Mutating a minibinder against a CheW-like protein

The target was a CheW-like domain-containing protein from Pseudomonadota: MTKNLSASKEVVMEMVAVGGASTEQRSWPGQYLIVQLQGEAFGLDISSVREIIAYIVPTQIPMMPDFVVGVINLRGQVVPVIDMARRFGRPTTQIHKRSCIIILDLQDGHSRQRLGVVVDAVNEVLEFTAEQIEAAPQFGAGLRTEFIRGMGKVAGSFMILLEMGRVLSLEEMSALSAVAAEADAIGAVDSGS

The starting minibinder was: LAMLQWLKQNMDQPEKAFKIFKKIMENAMKKYKKQGDYEKLYEAEKYYEETKKEFFKELEKNQ

Here is the predicted structure of the unmutated complex.
């Protein structure tokens, strides 16, 4: 069902582009880190990427939503880690040889916060010009539209470019940051790296 | 050196892995320079050079 949505999504985007101006297009040209989530490629704004680390098992935190994997200690800083696929309502990511954690710097109201996201692989860095980024369709993208910055045109097809600052609500990000800070304060997390 | 472990995990495609690492570090250093955060810029430059040194040392061991 979701795979057929990808084909429908392409058609819907074509119709929207024909019927309207691109003046409301989101336009964040630049470099994107291309990651894999369960066989699908997604782009992350590279300016938000702090580093890529090999997967390490996060310390689990009780009473958290199912997309929260836990926390890791990265050079003395405790960072919350989420399963991106699970956040998108997909099956829990299974860890394998190429699995890794992308460490992101994201805005949380007044300050920037660290967030780790589990992905199945990192493929490459691609550059998108403003002309190569189109608005996400209003529906049919297979993801909530607030998660989508735009659609990056590559090799005759489209790739979802994520808005990582909106994948978690401000409340969710704040709650994760508080949990990480408490774990750090009581020394509950060994350095993972 | 957290990214070093990821780089070692990708030794089957070492040029591709290093290219990704380099682009991440270049963007970080560009950001810090634009912000005038020279302490973080210096730290990023040291981290990049140390990781690069260890990566190519490891690559030489693998032929």
């Amino acid at each position: 069902m979701t795979k057929n949505l990808s084909a429908s999504k392409e058609v819907v985007m074509e119709m929207v582009a024909v019927g309207g101006a691109s003046t409301e297009q989101r336009s964040w040209p630049g470099q994107y880190l291309i990651v894999q989530l369960q066989g699908e490629a997604f782009g992350l704004d590279i300016s938000s990427v702090r580093e890529i680390i090999a997967y390490i098992v996060p310390t689990q935190i009780p009473m958290m939503p199912d997309f929260v994997v836990g926390v890791i200690n990265l050079r003395g800083q405790v960072v919350p880690v989420i399963d991106m696929a699970r956040r998108f309502g997909r099956p829990t990511t299974q860890i394998h040889k190429r699995s890794c954690i992308i460490i992101l710097d994201l805005q949380d109201g007044h300050s920037r916060q660290r967030l780790g996201v589990v992905v199945d692989a990192v493929n490459e860095v691609l550059e998108f010009t403003a002309e190569q980024i189109e608005a996400a369709p209003q529906f049919g993208a297979g993801l909530r539209t607030e998660f989508i910055r735009g659609m990056g045109k590559v090799a005759g097809s489209f790739m979802i470019l994520l808005e990582m600052g909106r994948v978690l609500s401000l409340e969710e990000m704040s709650a994760l940051s508080a949990v990480a800070a408490e774990a750090d304060a009581i020394g509950a997390v060994d350095s993972g790296s | 050196l957290a990214m070093l472990q990821w780089l070692k995990q990708n030794m089957d495609q070492p040029e591709k892995a290093f290219k990704i690492f380099k682009k991440i570090m270049e963007n970080a250093m560009k950001k810090y320079k634009k912000q005038g955060d020279y302490e973080k810029l210096y730290e990023a430059e040291k981290y990049y050079e140390e990781t690069k040194k260890e990566f190519f040392k490891e690559l030489e061991k693998n032929q």

No binding experiment stands behind what follows; the structures and outcomes alike are predictions.

We began with Ala2Leu and Gln9Met in the binder's first helix, and the predicted binding verdict was steady. Leu2 rested against target Ile53, as the alanine had, while Met9 settled onto target Ala54, which the glutamine had only grazed. The extra hydrophobic surface brought no clear benefit, so the starting design remained the parent, the best design so far and the basis for the next candidate.

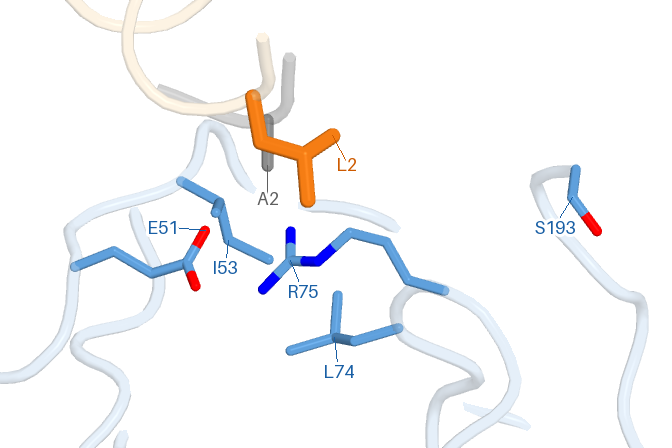
Here is Ala2Leu, with the old side chain in gray, the new one in orange, and target residues including Ile53, Leu74 and Arg75 in blue. These views use one predicted model apiece and draw its polar contacts as dashes; some don't hold up in repeat predictions, and the text doesn't count them.

Met3Glu and Ile20Phe, in the first and second helices, appeared to impair predicted binding. Met3 had lain against target Glu51 and Ile52, and Ile20 against target Val122 and Glu124. Now the binder sat differently, with Glu3 hydrogen-bonded to the backbone of target Gln138 and Phe139, and Phe20 on target Phe158, Met159 and Ile160. Perhaps the original site could not accommodate the new charge, the added bulk, or both. We kept the parent.

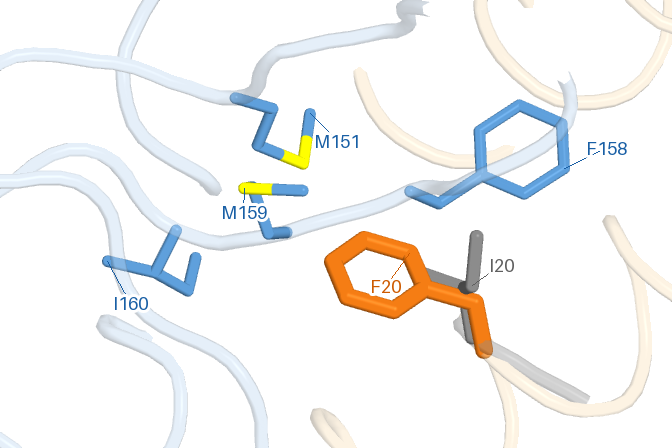
Ile20Phe is shown near target Phe158, Met159 and Ile160, with the old binder laid onto the new pose.

Within the binder, Lys23Phe and Tyr47Trp did not appreciably alter predicted affinity. In the second helix, Phe23 kept the lysine's contact with target Val125 and added Gln31 and Ile46. In the third, Trp47 leaned on target Arg75, whereas the tyrosine had brushed target Glu51. Losses elsewhere, including binder Met3's contact with target Ile52, may have offset these gains. Neither mutation was retained.

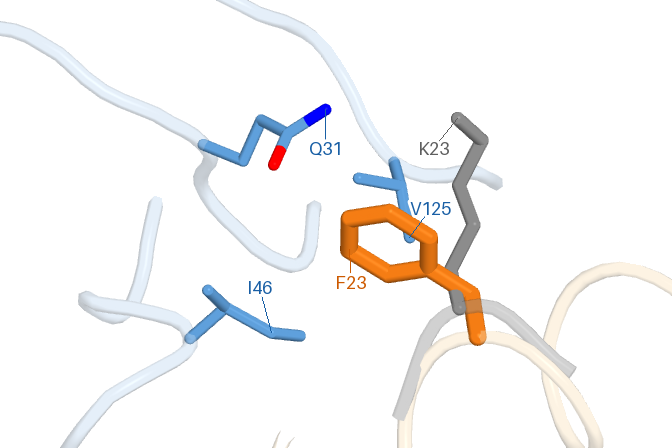
Lys23Phe appears with target Gln31, Ile46 and Val125.

With Gln9Tyr, Lys16Asn and Asn27Asp, the next candidate's modelled grip was looser than before. Tyr9 reached target Ala54 and Lys97, but the second helix gave up contacts. Asn16 kept the hydrogen bond to the backbone of target Asn123 without the packing that the longer lysine had supplied. Asp27 lost the hydrogen bond to target Gln31 and only skimmed target Ile46. Those losses plausibly outweighed the gain, and the parent stayed.

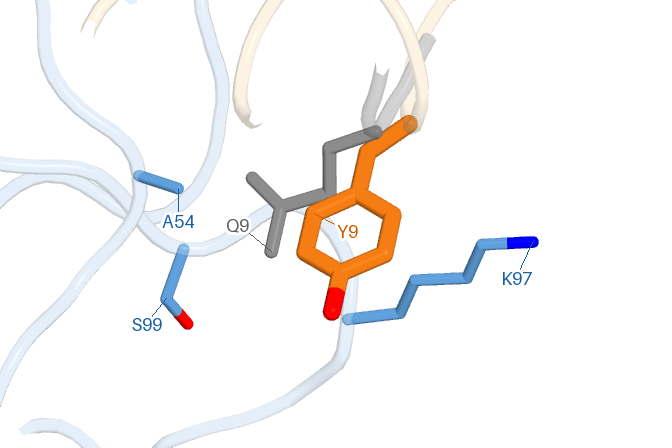
This view shows Gln9Tyr with target Ala54, Lys97 and Ser99.

The Met3Phe and Ala44Glu substitutions enhanced predicted affinity. Phe3 covered target Glu51 and Ile52 as the methionine had, but with a broad, rigid ring. In the third helix, where Ala44 had made no lasting contact, Glu44 formed salt bridges with target Arg50 and Arg75. Better packing and complementary charge were both reasonable explanations, though we could not separate them. This candidate became the parent.

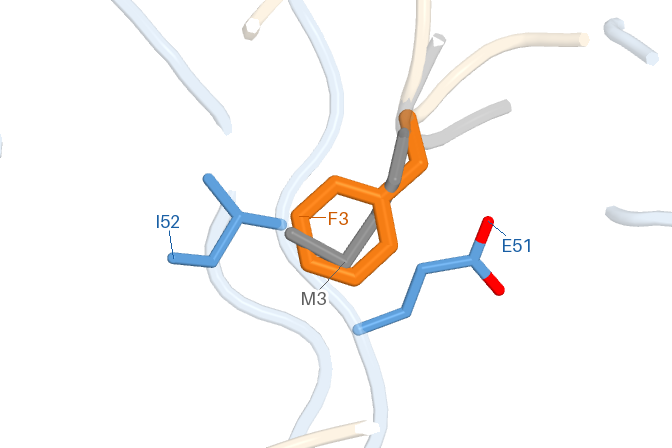
Met3Phe is drawn beside target Glu51 and Ile52.

For Phe3Leu and Ile20Leu, the computed binding verdict was much worse. Leu3 only grazed target Glu51, Ile52 and Ile53, where the ring had sat firmly on the first two. Leu20 kept the isoleucine's contact with target Glu124 and added Val122. The thinner packing at binder position 3 seemed the likelier cause, although the altered branching at position 20 could also have mattered. Both mutations were dropped.

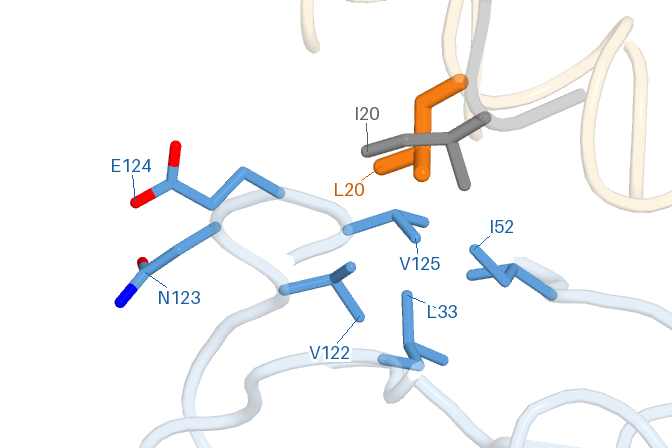
Ile20Leu is shown among target residues including Val122, Asn123, Glu124 and Val125.

Ala2Tyr and Ala28Leu appeared to improve predicted binding. Ala2 had touched only target Ile53, while the tyrosine extended to Leu74 and Arg75 as well. In the second helix, Leu28 lay against target Arg50, which the alanine had scarcely reached. Arginine offers a hydrocarbon stretch as well as a charge, so either larger side chain may have found useful surface to cover. Both went forward in the new parent.

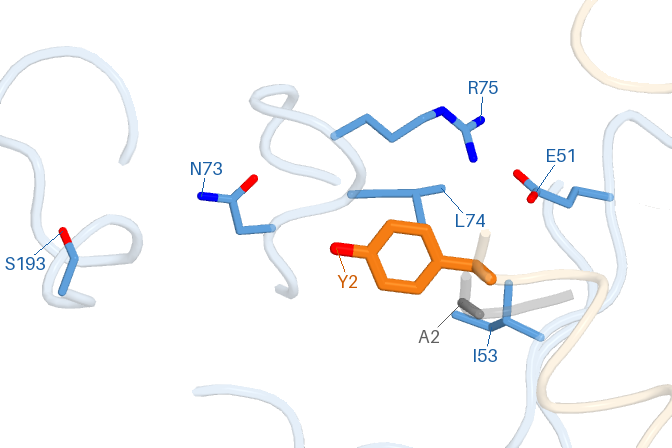
Ala2Tyr appears with target residues including Ile53, Leu74 and Arg75.

Within the binder, Phe3Leu and Glu44Val sharply decreased predicted affinity. Leu3 still touched target Ile52 but lost both the packing and the backbone hydrogen bond with target Glu51. Valine, short and uncharged, could not replace Glu44's salt bridge to target Arg50. Two apparent anchors had been disturbed at once, so neither could take all the blame. The parent was unchanged.

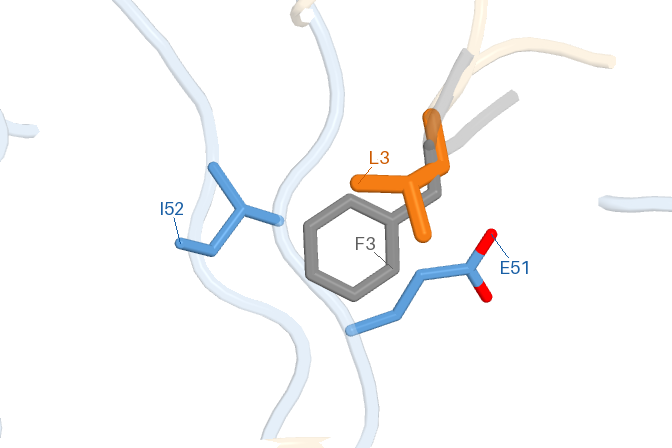
Here is Phe3Leu beside target Glu51 and Ile52.

The candidate with Gln13Asn in a loop and Lys40Glu in the third helix had a far looser modelled grip. Neither position made a stable target contact before or after. Yet the binder shifted, its Tyr2 left target Leu74 and Arg75, and its Asp12 lost a salt bridge to target Arg98. The effect was presumably indirect, as the local contacts did not explain it. We set this candidate aside.

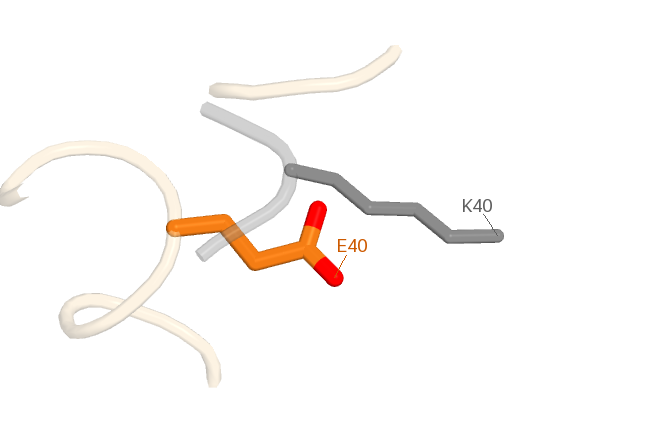
Lys40Glu is shown with the old binder laid onto the new pose and no target residue close enough to draw.

The Tyr32Phe, Tyr38Phe and Lys40Glu substitutions greatly reduced predicted affinity. In the parent, Tyr32 in the second helix had brushed target Arg50, while the other two had no persistent contact. This candidate could not be placed reliably on the target, so there were no new contacts to interpret. Lys40Glu had now appeared in two large losses, which made it a suspect without isolating it. The parent stood.

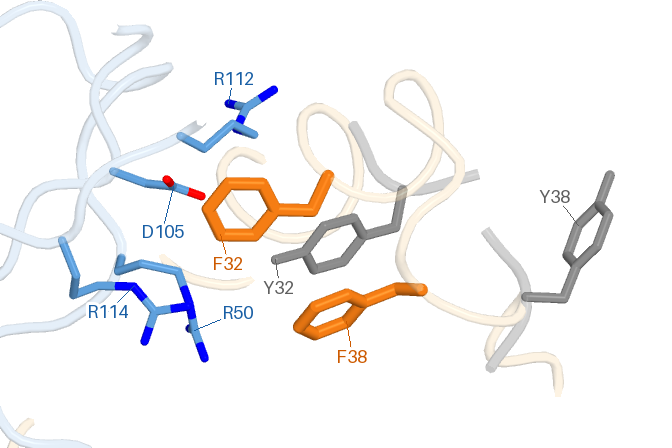
Tyr32Phe and Tyr38Phe are laid onto the earlier design's pose, with target Arg50, Asp105, Arg112 and Arg114.

For Trp6Phe and Ile20Thr, the predicted verdict was much weaker binding. Trp6, in the first helix, had spanned target Ile52, Ile53, Cys100 and Val122; the smaller ring reached only Ile52 and Val122. Ile20 had pressed against target Val122, Glu124 and Val125, whereas the small, polar threonine made only glancing contacts. Both mutations probably left this largely hydrophobic surface less well covered, and neither was kept.

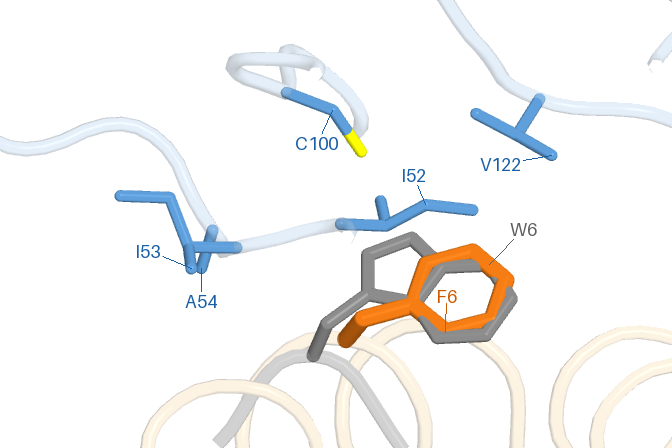
Trp6Phe is drawn with target Ile52, Ile53, Ala54, Cys100 and Val122.

Asp12Pro and Asn27Glu appeared to impair predicted binding severely. Proline removed the binder loop's salt bridge to target Arg98 and may also have constrained its backbone. Glu27 touched target Ile46 as the asparagine had, but brought a charge beside that hydrophobic residue. Either could have been costly, and Asn27Asp had likewise accompanied a loss. We stayed with the parent.

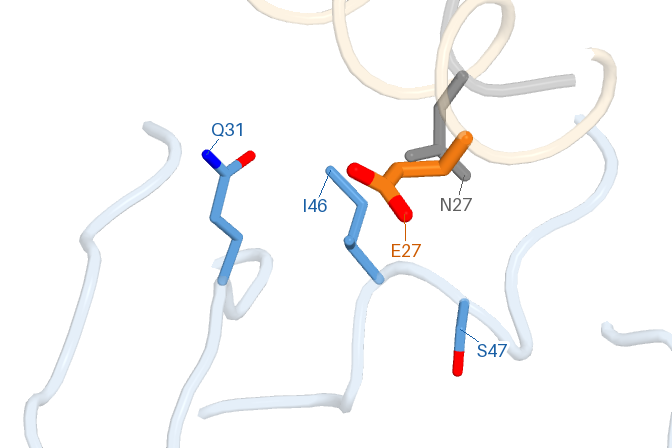
Asn27Glu appears beside target Gln31, Ile46 and Ser47.

Within the binder, Phe3Ile and Leu28Tyr greatly decreased computed affinity. Tyr28 preserved the contact with target Arg50 and added a hydrogen bond to target Asp105. Ile3, however, hardly reached target Glu51, Ile52 and Ile53, and binder Lys16 lost its hydrogen bond to target Asn123. As with leucine, a branched aliphatic side chain seemed a poor replacement for the ring at position 3. This candidate was discarded.

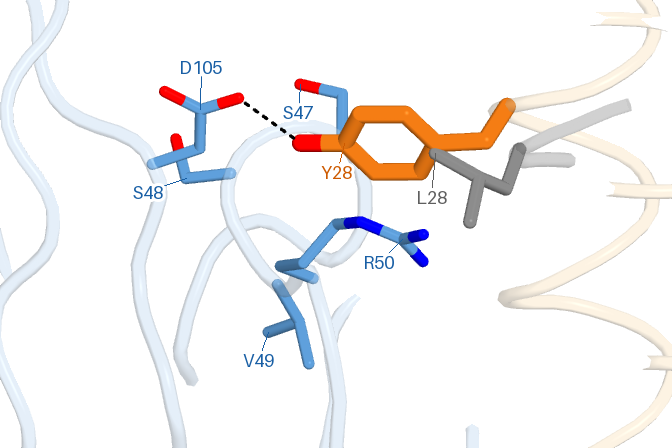
Leu28Tyr is shown with target residues including Val49, Arg50 and Asp105.

With Gln5Asp, Ile24Val and Leu59Tyr, one in each helix, the modelled grip was tighter than before. Asp5 grazed target Ala54 just as the glutamine had, and position 59 made no sustained contact in either form. Val24 kept the isoleucine's contacts with target Ile46 and Val49 but gave up Leu33 and Ile52. These contacts did not explain the improvement, and no single mutation could be credited. All three entered the new parent.

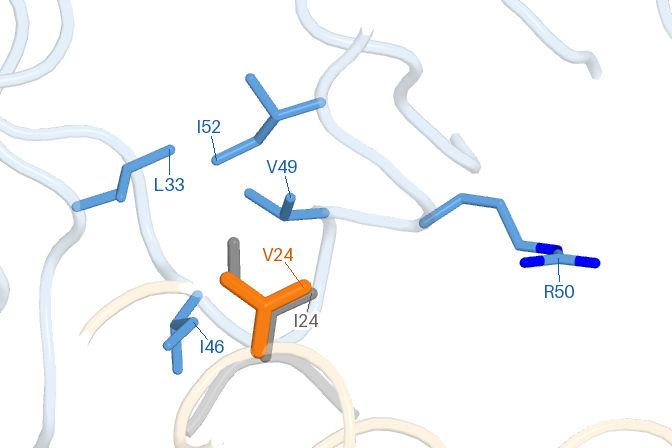
Ile24Val is drawn with target Leu33, Ile46, Val49, Arg50 and Ile52.

The Gln35Glu and Asn62Ser substitutions were roughly neutral for predicted affinity. In the second helix, Glu35 formed a salt bridge to target Arg112 where the glutamine had no regular partner; position 62, in the third, remained unengaged. An exposed salt bridge often barely repays the cost of displacing water, which may have applied here. Neither mutation was carried forward.

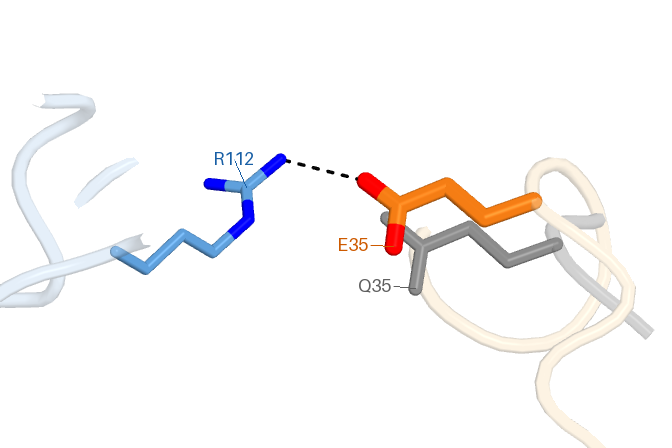
Gln35Glu appears with target Arg112.

That left the parent as the best design overall, confidently placed on the target and predicted to bind far better than the start. It carried Ala2Tyr, Met3Phe, Gln5Asp, Ile24Val, Ala28Leu, Ala44Glu and Leu59Tyr, and its sequence was: LYFLDWLKQNMDQPEKAFKIFKKVMENLMKKYKKQGDYEKLYEEEKYYEETKKEFFKEYEKNQ

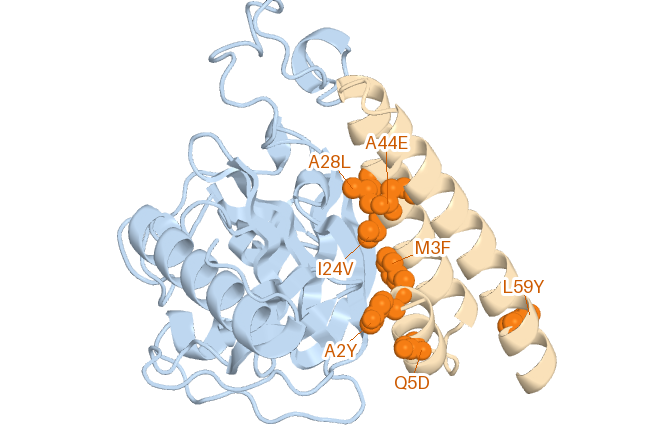
The whole final complex shows the target in pale blue and the binder in pale orange, with side chains that differ from the start as orange spheres.

So what did this target want? Mutations always came in groups, so the lessons for single positions were inferences. The predictions favored aromatic side chains on the binder's first helix: Tyr2 over target Ile53, Leu74 and Arg75, Phe3 on target Glu51 and Ile52, and Trp6 reaching from target Ile52 and Ile53 to Cys100 and Val122. On the second helix, they favored a long Lys16 at target Asn123, hydrophobic Ile20 by target Val122, a modest aliphatic residue at 24, neutral Asn27 beside target Ile46, and possibly leucine at 28. Around that core, acidic Asp12 and Glu44 paired with target Arg98 and Arg50, respectively.

The predictions went against candidates that gave up the ring at binder position 3, shrank Trp6, replaced Ile20, removed either of those salt bridges, or placed an acid at 27 or 40. An added contact did not by itself ensure better predicted binding, especially when the established ones were weakened.